User: What surface does this nanobody cover on its target, a putative RNA binding domain protein from a viral metagenome?

Target: MPEKKVIPMFEVASSNIKAIGYHPGSLTLRIQFKAGGTYDYVGVAPAIFSAVMNSDSQGRFFFTKIKGKYECTKREDL

Starting nanobody: QVQLQESGGGLVQAGGSLRLSCAASGSVVSRYPVTWYRQAPGKQREWVATMLPSGRIVYASSVEGRFTLSRDNAKNTVYLQMNSLKPEDTAVYYCNLDTDYYYYWGQGTQVTVSS

Modelled complex:
Amino acid sequence: MPEKKVIPMFEVASSNIKAIGYHPGSLTLRIQFKAGGTYDYVGVAPAIFSAVMNSDSQGRFFFTKIKGKYECTKREDL
Amino acid sequence: QVQLQESGGGLVQAGGSLRLSCAASGSVVSRYPVTWYRQAPGKQREWVATMLPSGRIVYASSVEGRFTLSRDNAKNTVYLQMNSLKPEDTAVYYCNLDTDYYYYWGQGTQVTVSS
Repeated sequence: MPEKKVIPMFEVASSNIKAIGYHPGSLTLRIQFKAGGTYDYVGVAPAIFSAVMNSDSQGRFFFTKIKGKYECTKREDL
Repeated sequence: QVQLQESGGGLVQAGGSLRLSCAASGSVVSRYPVTWYRQAPGKQREWVATMLPSGRIVYASSVEGRFTLSRDNAKNTVYLQMNSLKPEDTAVYYCNLDTDYYYYWGQGTQVTVSS
């Protein structure tokens, strides 16, 4: 049986990011932006997910620690 | 629906090479990300490498320079060439296809690297 992709999303207080989710089995970080677009980042360790969720600014953490560091796929169906 | 079959695992001495294959039952390996993961007994699953639909490839730092992904779209197959193998590469290797609504997983293939 294929694994249905269920990634719980958590809203964050950010000017740019609406919600962040994580799937530990595939090491996938999902980011939904307020401007639109949902992106899956690959190869993201659980510690990075914990760090972004515990950061003072999820937007700044994304731009400094995640963007350009991990490859992503835009989810057109989300 | 998609079925994935890994093959090419086995027992090899340190410094040796193996080539793993991930064969898909449909024309999907160029349409979605294909990823290799590995898991040793008692350890957390580890990301190894991903082939994006564009053909761009990303490797975990622990394998970069030693492992090479490639793809044969006509055969619907992704290959993982593993060179300079170390005992710490010992694991079950899993292929994953990351589609819109489902992850598809193969059954895994065992790689054992003896010293």

Advisor: It covers the target's N-terminal stretch and neighboring side chains. CDR3 pairs with the backbone of target Glu3 and Lys5, the framework meets target Ser26 and Leu27, and CDR2 reaches target Glu71. Numbering is sequential along each chain, without an antibody scheme. All structures and outcomes here are computed from models of the interface, not measured.

User: What does R56Y do in CDR2?

Advisor: It is predicted to bind more weakly, so the starting design remains the running best. Binder Arg56 forms a salt bridge with target Glu71, which neutral tyrosine cannot replace, and the candidate has no reliable placement.

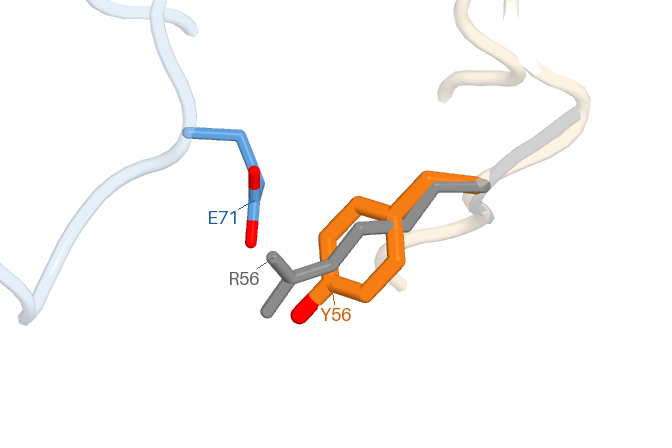
R56Y is overlaid on the earlier pose near target Glu71, with the old side chain gray, the new orange and the target's residues blue. Throughout, dashed lines are the polar contacts of just the one model drawn; a bond that most other predictions lack is treated as absent in the text.

User: What about P33W+R56W+Y101W?

Advisor: This candidate is predicted to bind better and becomes the running best. In CDR1, Pro33 only grazes target Thr73, whereas tryptophan hydrogen-bonds to it and also lies against target Thr28, Asp40, Tyr41 and Val42. Binder Trp56 touches target Glu71 without the salt bridge. Binder Trp101 keeps the backbone bond to target Lys5 and adds contact with Asp77 and Leu78. Broader packing plausibly outweighs some lost framework hydrogen bonds, though the credit cannot be divided here.

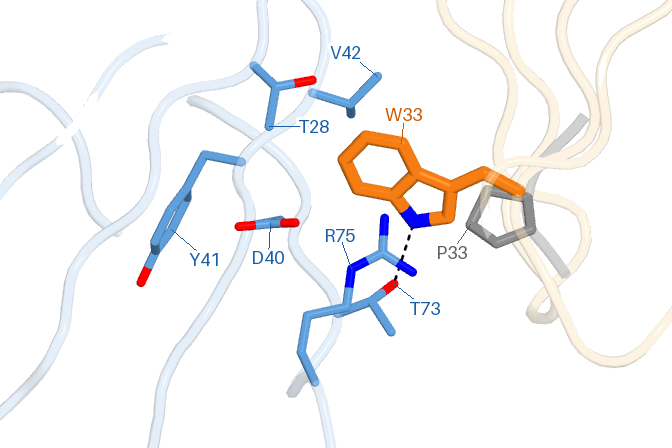
P33W is shown with target Thr28, Asp40, Tyr41, Val42 and Thr73.

User: And T99V+W101F+Y103L in CDR3?

Advisor: It is predicted to bind far worse than the running best, with no dependable pose. The original residues make backbone hydrogen bonds with target Glu3 and Lys5, and their side chains may help hold that alignment.

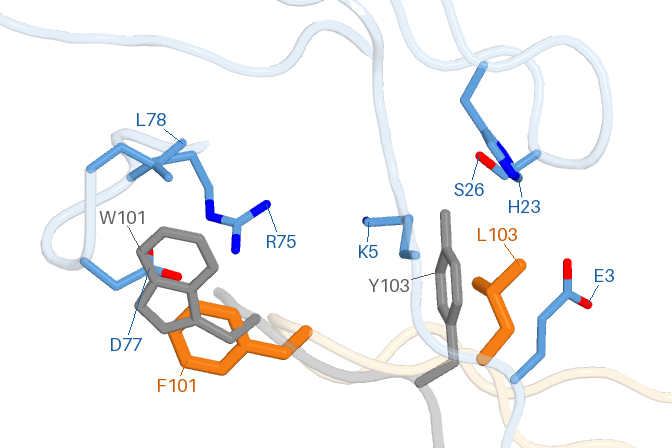
Y103L and W101F appear with target Glu3, Lys5, His23 and Asp77.

User: How does D98S+Y102F+Y104G fare?

Advisor: Predicted binding is much weaker. Binder Asp98 loses its salt bridges to target Lys5 and Arg75, and the tyrosines' packing around target Pro2 disappears. The nanobody sits differently, with none of the new residues in stable contact.

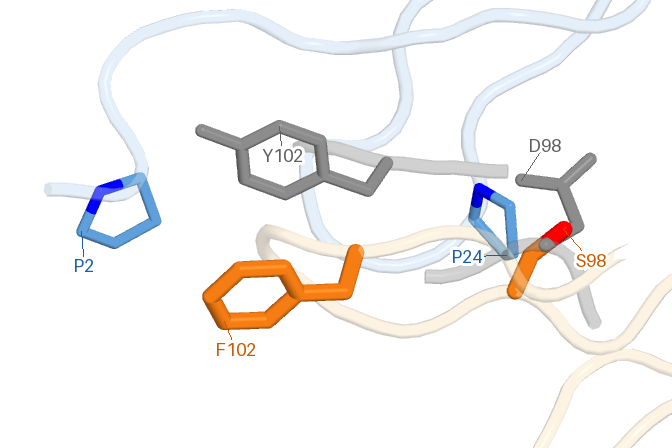
Y102F and D98S appear with target Pro2 and Pro24, the old binder overlaid on the new pose.

User: What about Y103L alone?

Advisor: It too is predicted to bind far more weakly. Binder Tyr103 rests against target Glu3, Lys5 and His23. Shorter, branched leucine may fit that space poorly, though its placement is uncertain.

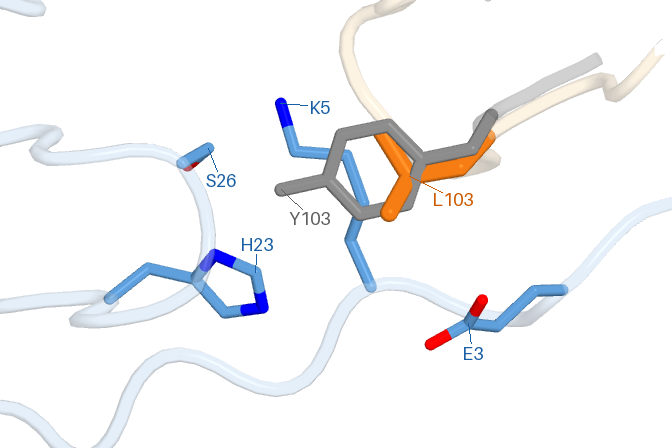
Y103L is shown with target Glu3, Lys5, His23 and Ser26.

User: And T50I in CDR2?

Advisor: The prediction is much worse binding. Binder Thr50 touches target Val42, and bulkier isoleucine might crowd that spot, but there is no trustworthy pose to confirm this.

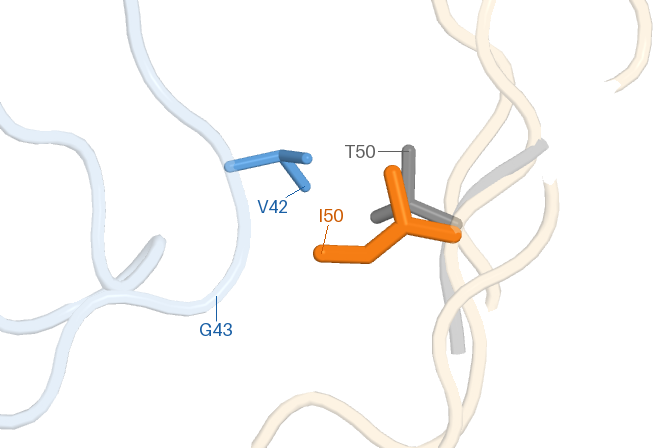
T50I is overlaid on the earlier pose beside target Val42 and Gly43.

User: What does Y103E do?

Advisor: This mutation is predicted to weaken binding greatly, leaving the pose unresolved. It removes the ring lying against target Lys5 and His23 and may put negative charge too near target Glu3.

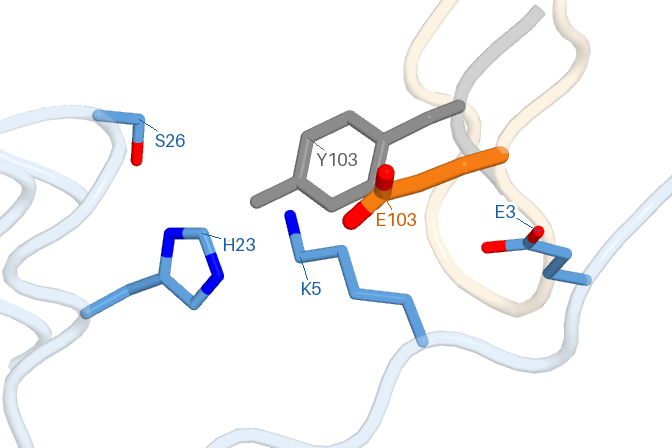
Y103E appears with target Glu3, Lys5, His23 and Ser26.

User: What about the reversal W56R?

Advisor: It is predicted to bind far worse, so Trp56 stays. Tryptophan's packing against target Glu71 gives way to an uncertain placement. Arginine pairs with that glutamate in the starting design, so the contacts don't explain the drop.

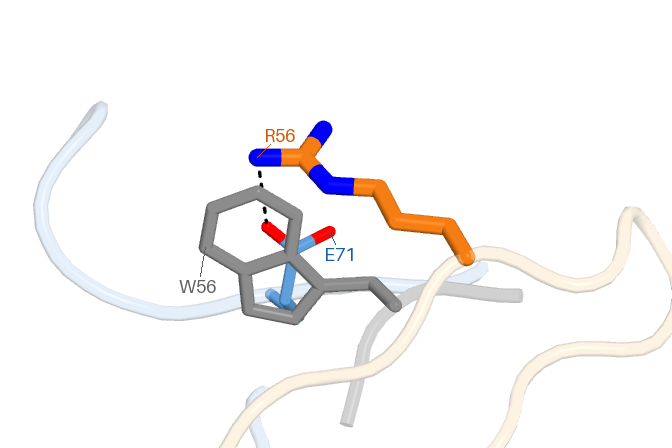
W56R is shown beside target Glu71.

User: And D100G in CDR3?

Advisor: This candidate is predicted to bind much more tightly and becomes the running best. Binder Asp100 hydrogen-bonds to the backbone of target Glu76 and Asp77, but sits near Asp77's negative charge. Glycine instead bonds through its backbone to target Arg30, while binder Leu52 gains contact with target Cys72. Less repulsion and a more flexible loop may both contribute.

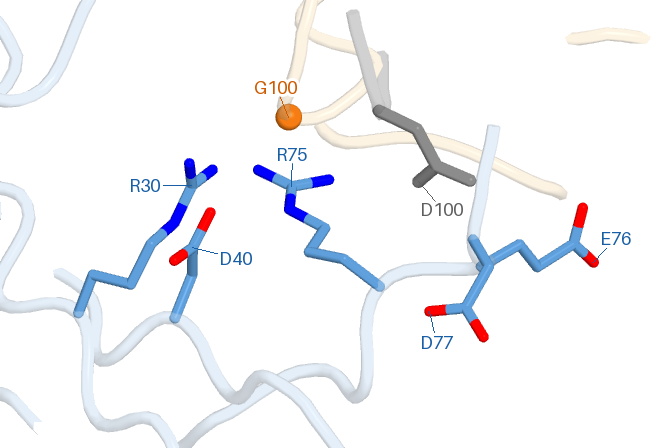
D100G appears with target Arg30, Asp40, Arg75, Glu76 and Asp77.

User: How about W33D+G100Y+Y102W?

Advisor: It is predicted to bind much worse, and no convincing pose emerges. Binder Trp33's broad packing surface is removed, while bulk is added near target Arg30, Pro2 and Lys4. Any of these changes could be responsible.

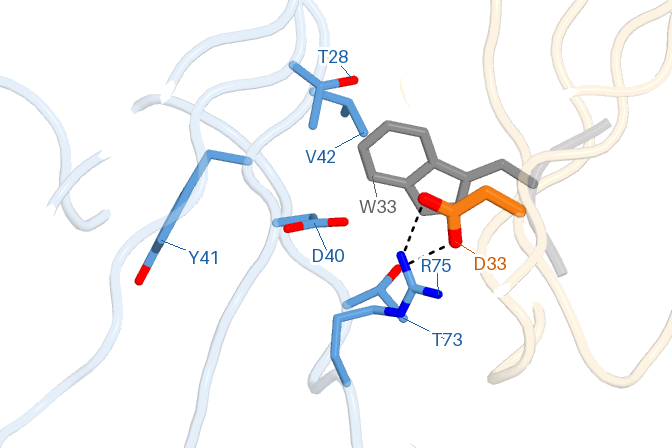
W33D is shown with target Thr28, Asp40, Tyr41, Val42 and Thr73.

User: And L52W+Y103S+Y104W?

Advisor: Far weaker binding is predicted, without a settled pose. Binder Leu52 nestles against target Val42, Glu71 and Cys72, and binder Tyr104 against target Pro2. Tryptophans may crowd these sites, while serine probably cannot replace Tyr103's packing.

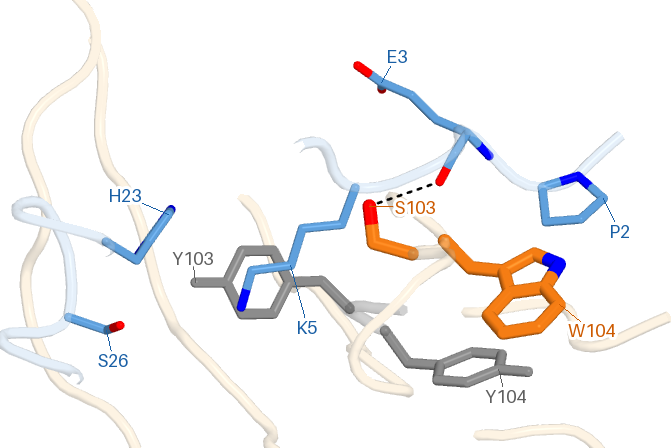
Y103S and Y104W appear with target Pro2, Glu3, Lys5 and His23.

User: What does Y103M do?

Advisor: It is predicted to bind more tightly and is carried forward as the running best. Methionine gives up tyrosine's hydrogen bonds to target His23 and Ser26, but keeps the backbone bond to Glu3 and the packing against Lys5 and His23. Framework Tyr37 and Trp47 gain contact with target Ser26 and Gly43, respectively. A neutral, unbranched chain may adapt here better than leucine or glutamate.

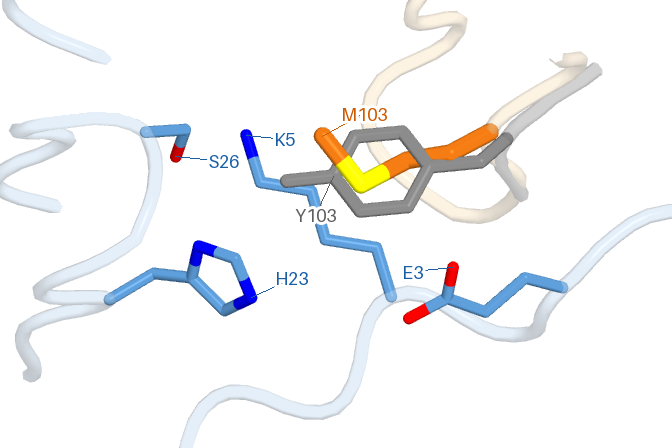
Y103M is shown with target Glu3, Lys5, His23 and Ser26.

User: What about L52P+D98E+T99D?

Advisor: This candidate is predicted to bind far worse and cannot be placed reliably. Proline may distort CDR2 beside target Val42, while the longer Glu98 and newly charged Asp99 could disturb the salt bridges to target Lys5 and Arg75.

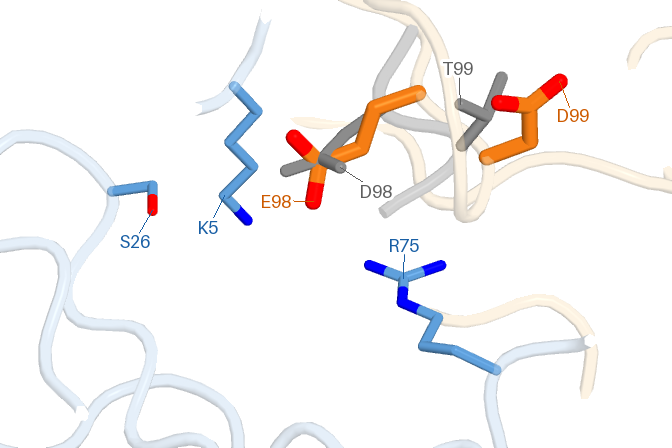
D98E and T99D are overlaid on the earlier pose near target Lys5, Ser26 and Arg75.

User: And G100E?

Advisor: Predicted binding falls sharply. Binder Gly100 bonds to target Arg30, whereas the glutamate candidate has no clear pose. Added bulk and negative charge near the target's acidic residues are plausible causes.

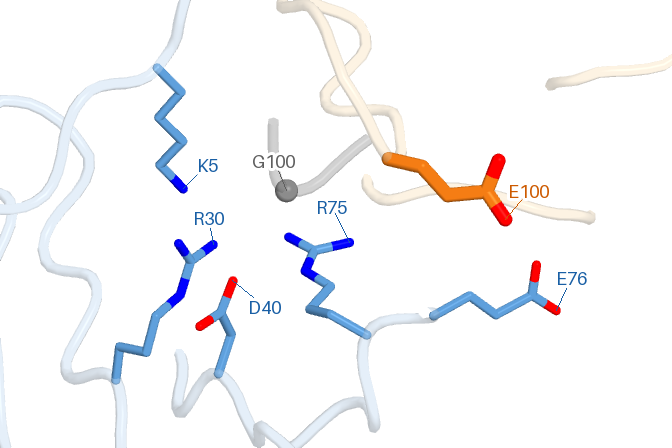
G100E is overlaid on the earlier pose near target Arg30, Asp40 and Glu76.

User: How does L52F+G100N+Y104F fare?

Advisor: It is predicted to bind much more weakly, with its placement in doubt. Larger residues at binder positions 52 and 100 may crowd target Val42 and Arg30, but their effects cannot be separated from losing Tyr104's hydroxyl.

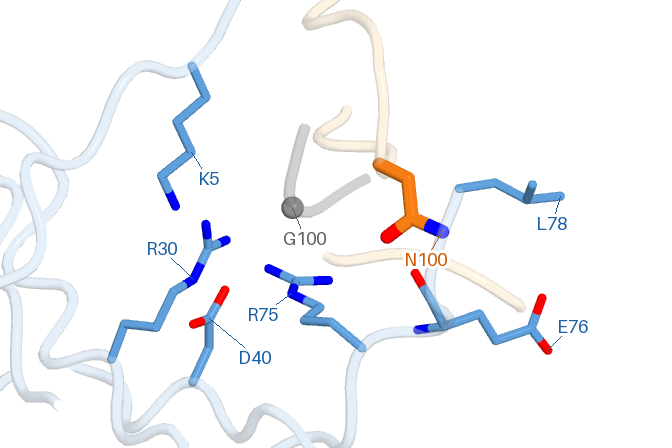
G100N is overlaid on the earlier pose near target Arg30, Asp40 and Arg75.

User: What does D98A do?

Advisor: Much worse binding is predicted, with no credible pose. Alanine cannot make binder Asp98's salt bridges to target Lys5 and Arg75, which suggests that they anchor CDR3.

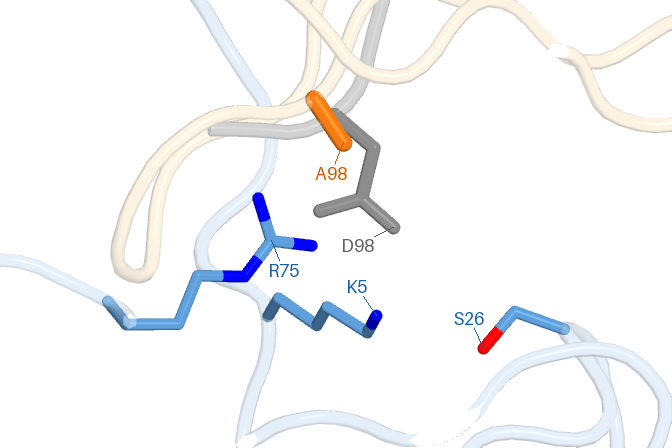
D98A is overlaid on the earlier pose near target Lys5, Ser26 and Arg75.

User: And G100Y+W101R+Y102E?

Advisor: It is predicted to bind far more weakly. Binder Tyr100 touches target Arg75 and Asp77 but lacks the bond to Arg30. Binder Arg101 keeps the backbone pairing with target Lys5, yet loses tryptophan's packing against Arg30 and Arg75 and its bond to Glu76. Binder Glu102 still reaches target Pro2 but not Lys4. Together, these losses probably outweigh the new contacts.

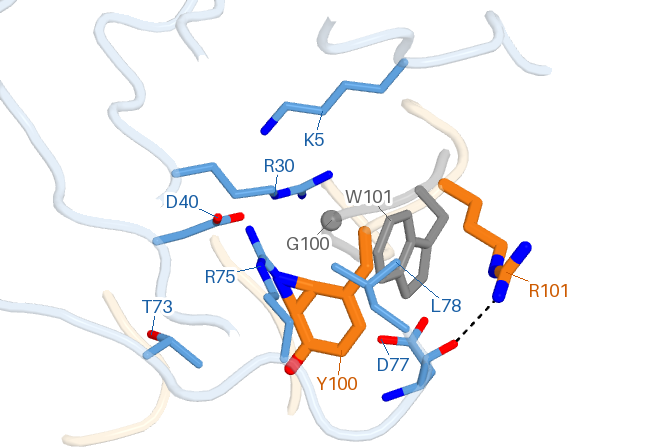
W101R and G100Y appear with target Lys5, Arg30, Arg75 and Asp77.

User: Which design is best overall?

Advisor: The one carrying P33W+R56W+D100G+Y101W+Y103M, which is predicted to bind far better than the start and has a confidently modelled interface.

Final nanobody: QVQLQESGGGLVQAGGSLRLSCAASGSVVSRYWVTWYRQAPGKQREWVATMLPSGWIVYASSVEGRFTLSRDNAKNTVYLQMNSLKPEDTAVYYCNLDTGWYMYWGQGTQVTVSS

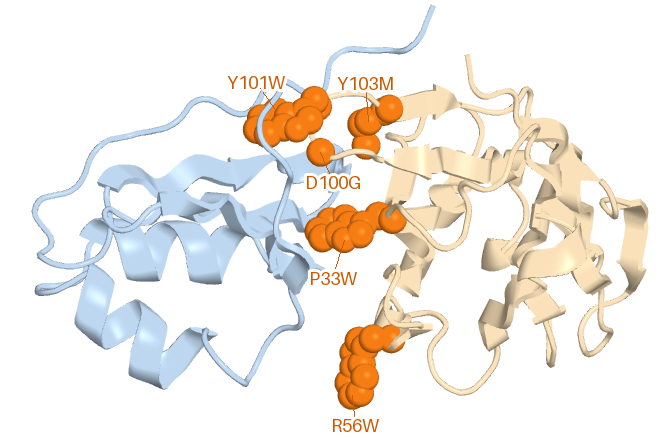
The final complex shows the target in pale blue and the binder in pale orange, with the mutated side chains as orange spheres.

User: What does this target want from a binder?

Advisor: The predictions favor a CDR3 whose backbone pairs with target Glu3 and Lys5, with binder Asp98 bridging target Lys5 and Arg75. They prefer glycine at binder position 100 and methionine, ahead of tyrosine, at 103. Broad aromatic packing also appears useful: binder Trp33 over the strands around target Val42 and Thr73, binder Trp56 against target Glu71, and binder Trp101 against target Arg30 and Arg75, although only Trp56 is tested separately.

They argue against removing the binder's charge at 98, placing acids at 100, or using leucine or glutamate at 103 or isoleucine at 50. Keeping binder Leu52, Tyr102 and Tyr104 looks prudent, though that evidence comes only from combined mutations.